# Swaps in a nanobody against a Blautia response regulator

The target is a LytR/AlgR family response regulator from Blautia.

Target sequence: MDITYVENIGRNVRYNLQSGRKIEAGRRNGTFEEVVAPLADEKEFVQTHKSFFVNLKYIKSIRENHVLLDNGTEIPVAKRRKTELQNKYMAYTFGDEII

Starting nanobody, numbered sequentially along the chain: QVQLQESGGGLVQAGGSLRLSCTASGRTFILNFDGWFRQAPGKDREFVAAIYVNDGQADNAGSVKGRFTISRDNAKNTVYLQMNSLKPEDTAVYYCAAVEELPDGPKRRKRYWGQGTQVTVSS

The two are predicted to dock like this:
Amino acid sequence: MDITYVENIGRNVRYNLQSGRKIEAGRRNGTFEEVVAPLADEKEFVQTHKSFFVNLKYIKSIRENHVLLDNGTEIPVAKRRKTELQNKYMAYTFGDEII
Amino acid sequence: QVQLQESGGGLVQAGGSLRLSCTASGRTFILNFDGWFRQAPGKDREFVAAIYVNDGQADNAGSVKGRFTISRDNAKNTVYLQMNSLKPEDTAVYYCAAVEELPDGPKRRKRYWGQGTQVTVSS
């Protein structure tokens, strides 16, 4: 199961798979951050917005107010999260090693 | 094989401007993105600006937004960083970088770094 992004919709959580399949996790118990916390421990995910948690592997580009995914989906980026997103994406893209 | 060569660095007074160039030899049209990074003495390398090859969109670090502009000339295989309103804290070695997505596997990427060009901004 390869997740491209996770979305909070009201009290429900949707897992969007690379295949295009969507898994509805039903009514969440706890905050969105608490529900996605197991994925947050993995290096390849970043929260771009209070309602969106994105797999760095599938980011095609970072725009002013959103990320564009490989499949053309646009995911919002909150202003206060932009710098962290840039840093994580660049570390993922270029690795941890500095020339 | 891709090699990147930076040029255009130097000494400039605060408030001045410089234009950096990064030319790729052996570059293909498959590169997904080019970027500029910088590293001041004793500090970690930091992101400065990126341009995405497929749609020409740019993204800048907050610390340089409004002052630095990244652009690309595809015919010359060259990426530019126009640096205006330079400040002493912009003093660093500037590196260009590129990412090539390889066609022969799922999400295979190859990373390229230039050797760096020194920019020194005097007060």

All structures and outcomes here are computed predictions, not experimental measurements.

1. There is reason to expect that A50V, in the nanobody's CDR2, strengthens binding. The alanine only grazes target M90, whereas valine rests against both M90 and F94 on a target helix. The extra methyl groups probably fill spare room over this hydrophobic patch, although several neighbouring contacts also rearrange. This design becomes the incumbent.

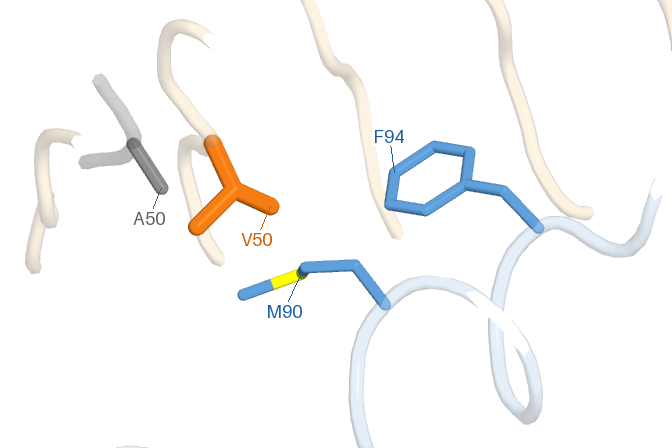
A50V beside target M90 and F94, with the old side chain gray, the new one orange and target residues blue. Throughout, dashed lines are the polar contacts of just the one model drawn; the description keeps to bonds found in a majority of the models.

2. With D59M, in CDR2, predicted affinity falls below the incumbent's. Aspartate hydrogen-bonds to target Q86; methionine lies against target I62 and Q86 without that bond, and the binder's V50 loses touch with target F94. Nonpolar contact seems a poor substitute for a polar partner here.

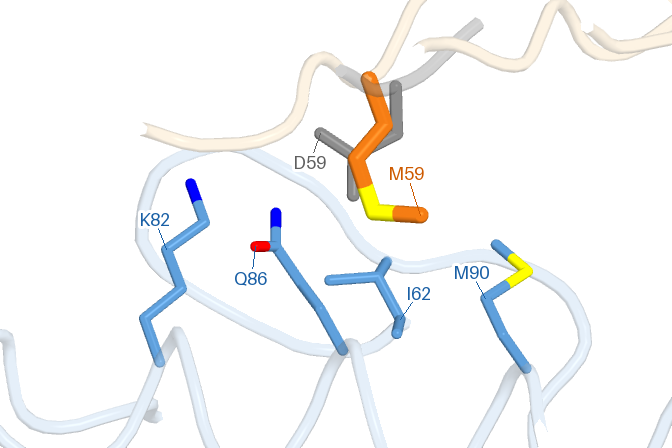
D59M with target I62, K82, Q86 and M90.

3. For the CDR2 swap D55E, the computed verdict is stabilizing for binding. Glutamate keeps the salt bridge to target R63, and adds packing against target K60 and a hydrogen bond to target S61. One more methylene apparently gives it the reach to meet this strand. E55 joins V50 in the incumbent.

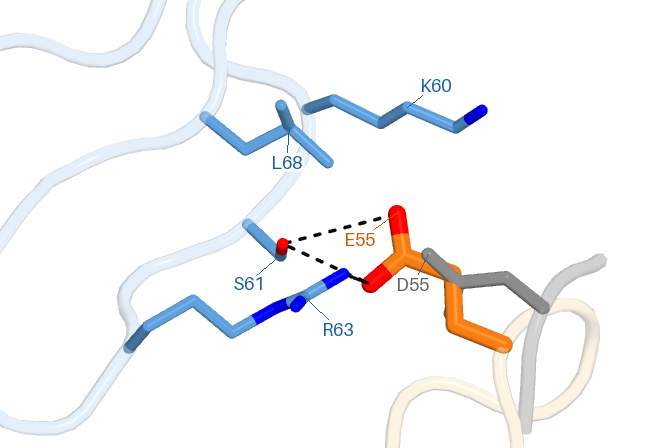
D55E with target K60, S61, R63 and L68.

4. D59G together with R109K, in CDR3, can be expected to weaken binding greatly. In the incumbent, D59 now pairs with target K82 as well as bonding to target Q86, while R109 only skims target Y89, Y92 and T93. The variant cannot be placed reliably on the target. Losing the carboxylate is the likelier cause, but this trial does not separate the swaps.

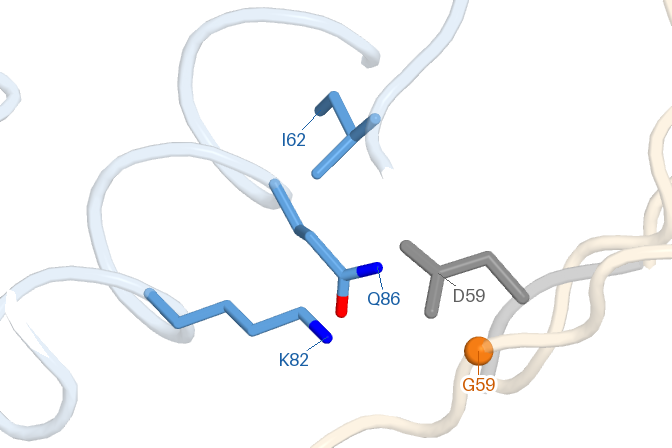
D59G with target I62, K82 and Q86.

5. A97R, at the base of CDR3, leaves modelled affinity far below the incumbent's. The small alanine sits against target F94, and with arginine no dependable complex emerges. Presumably there is no room for a long, charged side chain beside that ring.

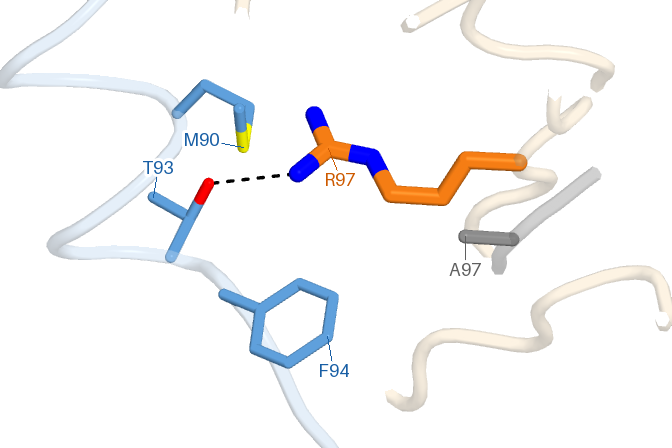
A97R with target M90, T93 and F94.

6. The swap is K107W, in CDR3, and the prediction is a less stable complex. Both side chains lie against target K57, but only lysine forms a salt bridge with target D70. The indole gains no new partner, so the lost charge pair plausibly explains the decline.

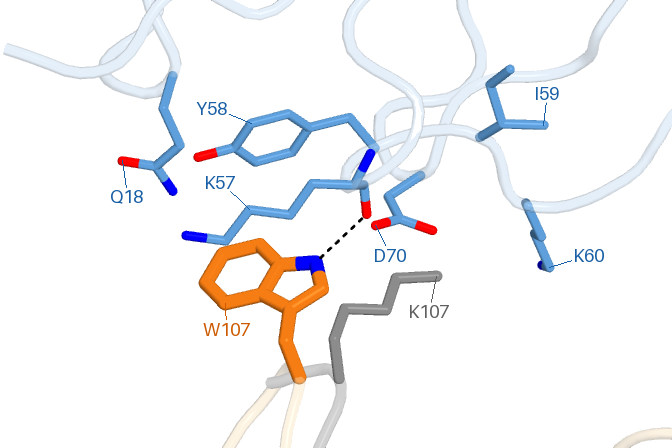
K107W with target K57, D70 and nearby residues.

7. D59S is expected to make binding much weaker. Serine still hydrogen-bonds to target Q86 but cannot form the salt bridge to target K82. The binder's Y52 and N60 also lose their hydrogen bonds to target I62 and Q86, respectively. Despite new contacts elsewhere, the result suggests that aspartate helps seat this whole stretch of the nanobody in a way a hydroxyl cannot.

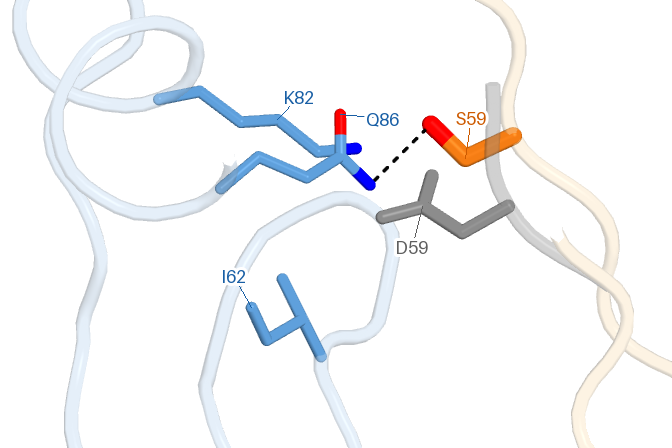
D59S with target I62, K82 and Q86.

8. With Y52W, in CDR2, predicted affinity drops sharply. Like tyrosine, tryptophan touches target S61 and Y89 and bonds to the backbone of target I62, and it adds packing on that residue. The local contacts therefore do not explain the drop. The bulkier ring may unsettle its neighbours, since the binder's V50, N60 and V99 each lose a contact with the target helix.

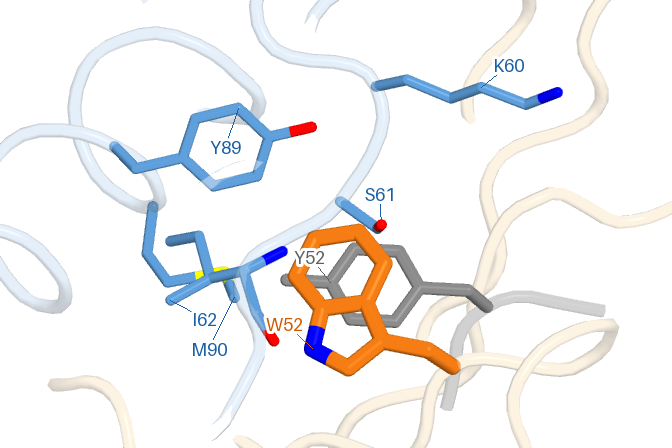
Y52W with target K60, S61, I62, Y89 and M90.

9. For F33L, in CDR1, combined with Y52D, the computed verdict is strongly destabilizing. Leucine keeps the contact with target F94 but gives up target T93, and aspartate holds none of the tyrosine's contacts. The binder's E55 and Q57 also let go of target R63. CDR2 appears to loosen from the strand, though either swap could contribute.

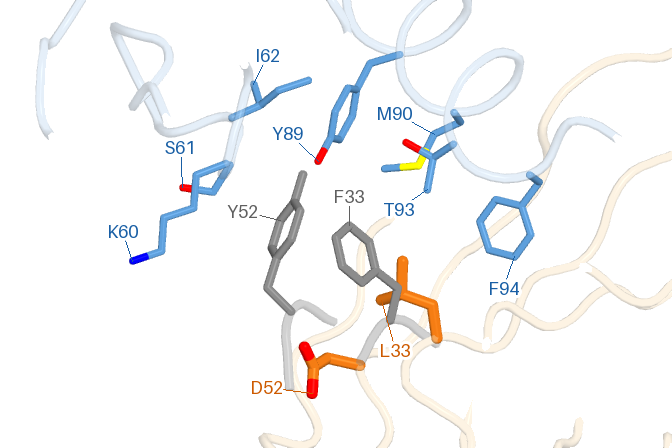
F33L and Y52D with target residues including S61, I62, Y89, T93 and F94.

10. There is reason to expect that F33Y with E55L makes binding neither stronger nor weaker. Tyrosine covers target T93 and F94 as phenylalanine does. Leucine stays against target K60 but forfeits the polar links to target S61 and R63. Unless the swaps offset each other, reaching target K60 may matter more than those links. The incumbent stays.

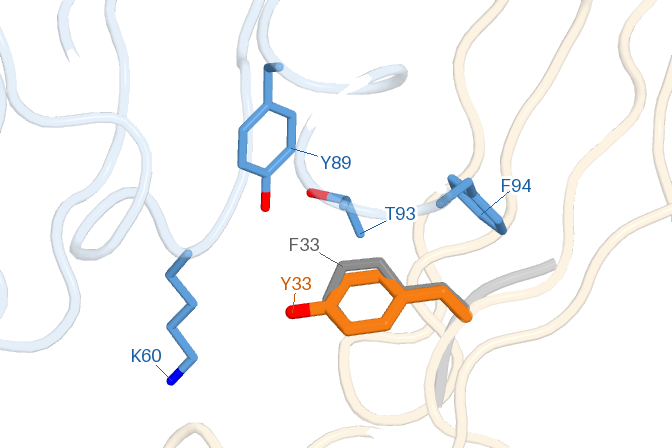
F33Y with target K60, Y89, T93 and F94.

11. Y52F with E55G leaves modelled affinity greatly diminished. The pair removes the hydroxyl available to the backbone of target I62 and the side chain that meets target K60, S61 and R63. No trustworthy binding arrangement is found, so there are no new contacts to read. Glycine may also make the loop too flexible, but its effect is not isolated.

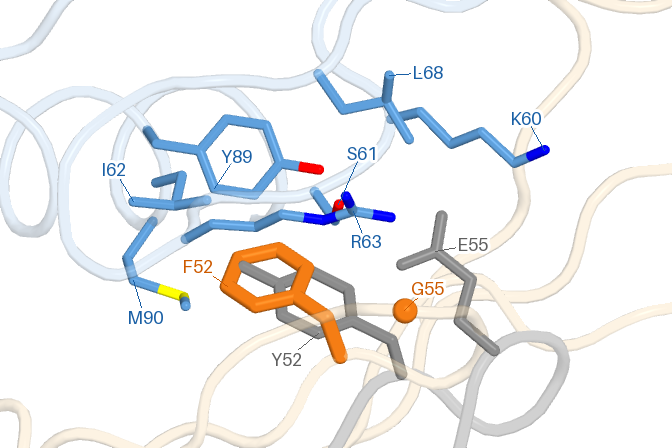
Y52F and E55G with target residues including K60, S61, I62, R63 and Y89.

12. The swaps are F33K and Y52F, and the prediction is a more stable complex. Lysine keeps target T93 and releases target F94. F52 loses the backbone hydrogen bond but lies across target K60, S61, I62 and Y89, while the binder's E55 trades its polar links for packing on target S61. Broader packing may outweigh the lost bonds, although neither swap can be credited alone. Both enter the incumbent, and the tolerance of F52 here casts suspicion on E55G in trial 11.

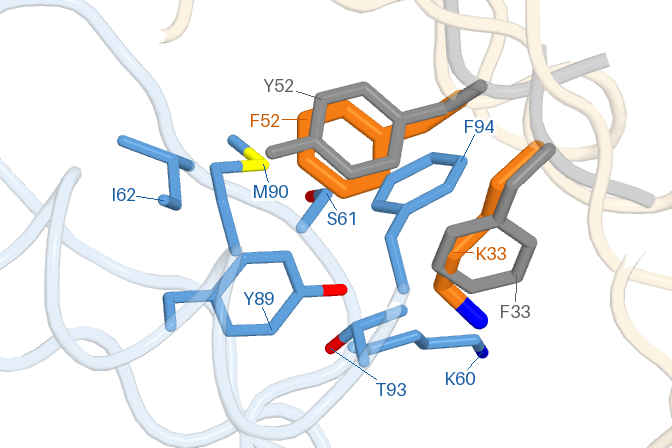
F33K and Y52F with target residues including K60, S61, I62, Y89, T93 and F94.

13. R111Y, in CDR3, can be expected to make binding far weaker. Arginine bonds to the backbone of target Y92 and T93 and lies along target T93, F94 and G95, at the end of the helix. Tyrosine instead meets target M90, A91 and F94 and bonds to target D96, and the nanobody shifts on the target. Accommodating the rigid ring may compromise the wider fit.

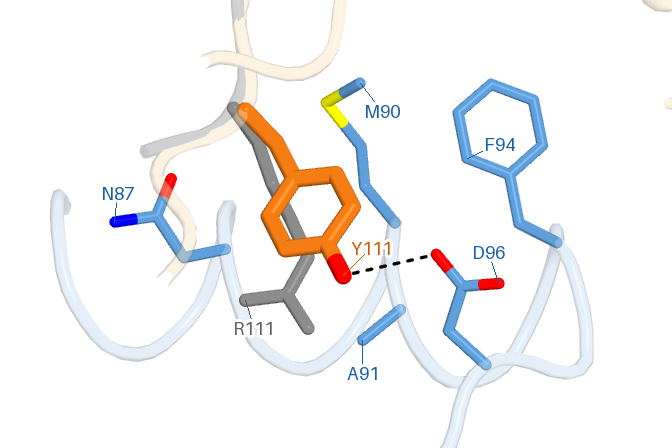
R111Y, with the old binder laid onto the new pose, beside target N87, M90, A91, F94 and D96.

14. With F52L, predicted affinity is lower than the incumbent's. Leucine retains target K60 and S61 but no longer reaches target I62 or Y89. A new hydrogen bond from the binder's Q57 to the backbone of target I62 does not make up the difference. The phenyl ring seems better sized to span strand and helix.

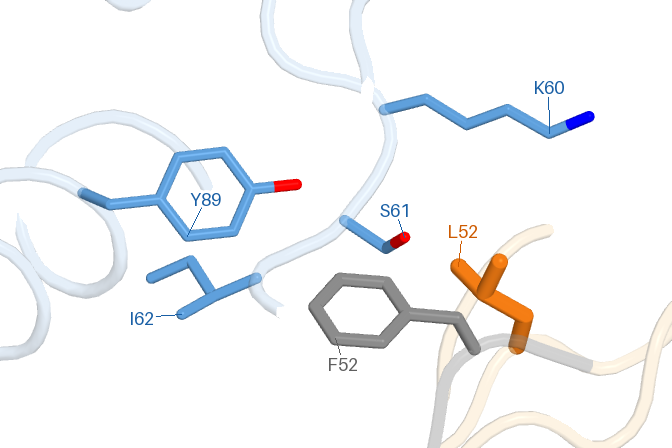
F52L with target K60, S61, I62 and Y89.

15. For D59S with A97M, the computed verdict is severely destabilizing. The swaps remove the charge facing target K82 and add bulk where alanine meets target F94, and no reliable complex results. D59S is already costly alone in trial 7, so this says little about methionine itself.

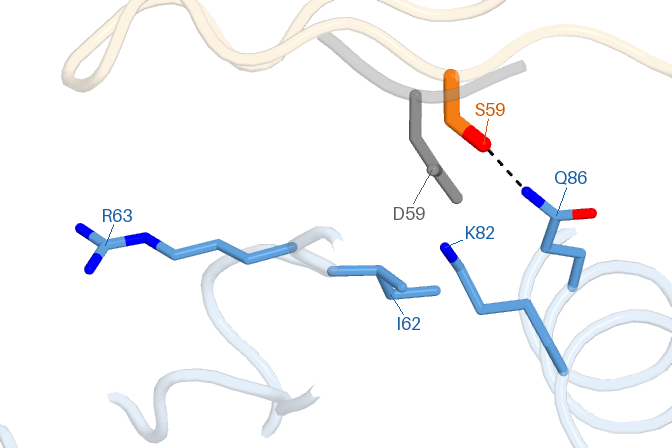
D59S with target I62, R63, K82 and Q86.

16. R111A is expected to leave binding about as strong as before. Alanine keeps only the contact with target F94, giving up both backbone hydrogen bonds, while the binder's K33 picks up target Y89. Those bonds thus appear dispensable, and the trouble in trial 13 more likely comes from adding tyrosine than from removing arginine. The incumbent keeps R111.

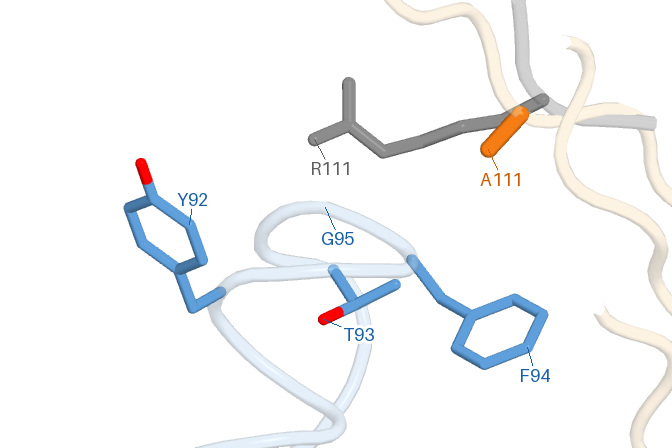
R111A with target Y92, T93, F94 and G95.

17. K33R with G35N, both in CDR1, puts modelled affinity far below the incumbent's. Beforehand, lysine rests on target T93 and glycine just brushes target F94; afterwards the nanobody has no convincing placement. Asparagine may crowd the space that glycine leaves for the target's ring, but the arginine could also be responsible.

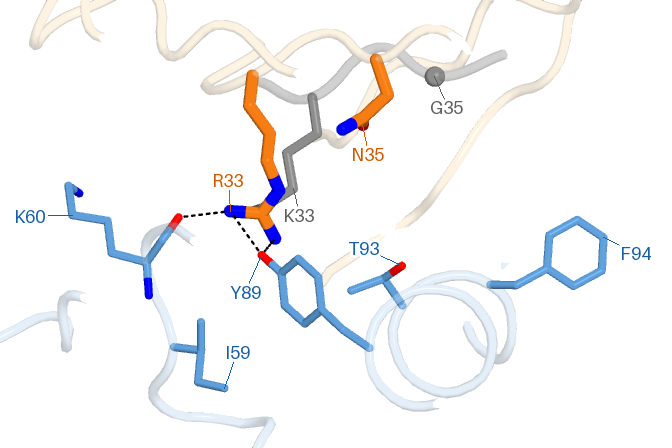
K33R and G35N with target I59, K60, Y89, T93 and F94.

18. The swaps are F52V and K107E, and the prediction is a less stable complex. Valine makes only glancing contact with target K60 and S61, and the binder's E55 loses its packing on both. E107 forms a salt bridge with target K57 in place of lysine's with target D70. The lost ring contacts echo trial 14, but the charge reversal's share is unknown.

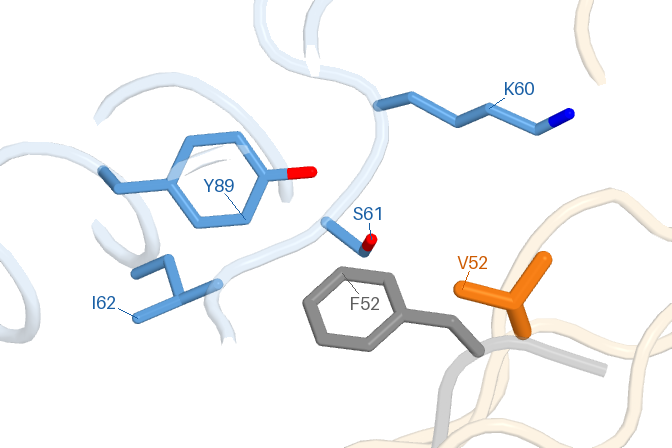
F52V with target K60, S61, I62 and Y89.

The best design overall carries F33K, A50V, Y52F and D55E. It is predicted to bind far better than the starting nanobody, and its interface is modelled with confidence.

Final sequence: QVQLQESGGGLVQAGGSLRLSCTASGRTFILNKDGWFRQAPGKDREFVAVIFVNEGQADNAGSVKGRFTISRDNAKNTVYLQMNSLKPEDTAVYYCAAVEELPDGPKRRKRYWGQGTQVTVSS

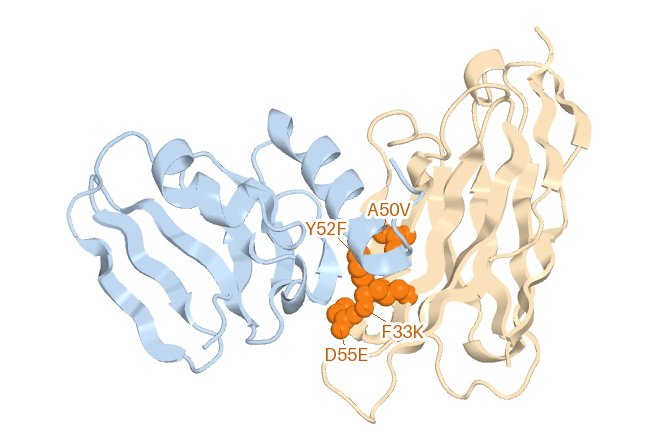
The final complex, with the target pale blue, the binder pale orange and side chains that differ from the start as orange spheres.

The predictions favor a binder that fits closely around target M90 and F94. Valine at binder position 50 improves on alanine there, alongside framework F37 and F47 and CDR3 V99. The binder's A97 and G35 are best left small, although only A97R tests this alone. Binder position 33 need not be aromatic, since lysine serves against target T93 when paired with F52.

Along target K60 to R63, the predictions favor phenylalanine at binder position 52, where it also reaches target Y89; tryptophan appears too large and leucine too small. Binder position 55 seems to need enough length to meet target K60, as glutamate does. The binder should keep D59 for target K82 and Q86, since every variant replacing it fares worse, and K107 for target D70. Binder position 111 accepts arginine or alanine, but tyrosine there is to be avoided.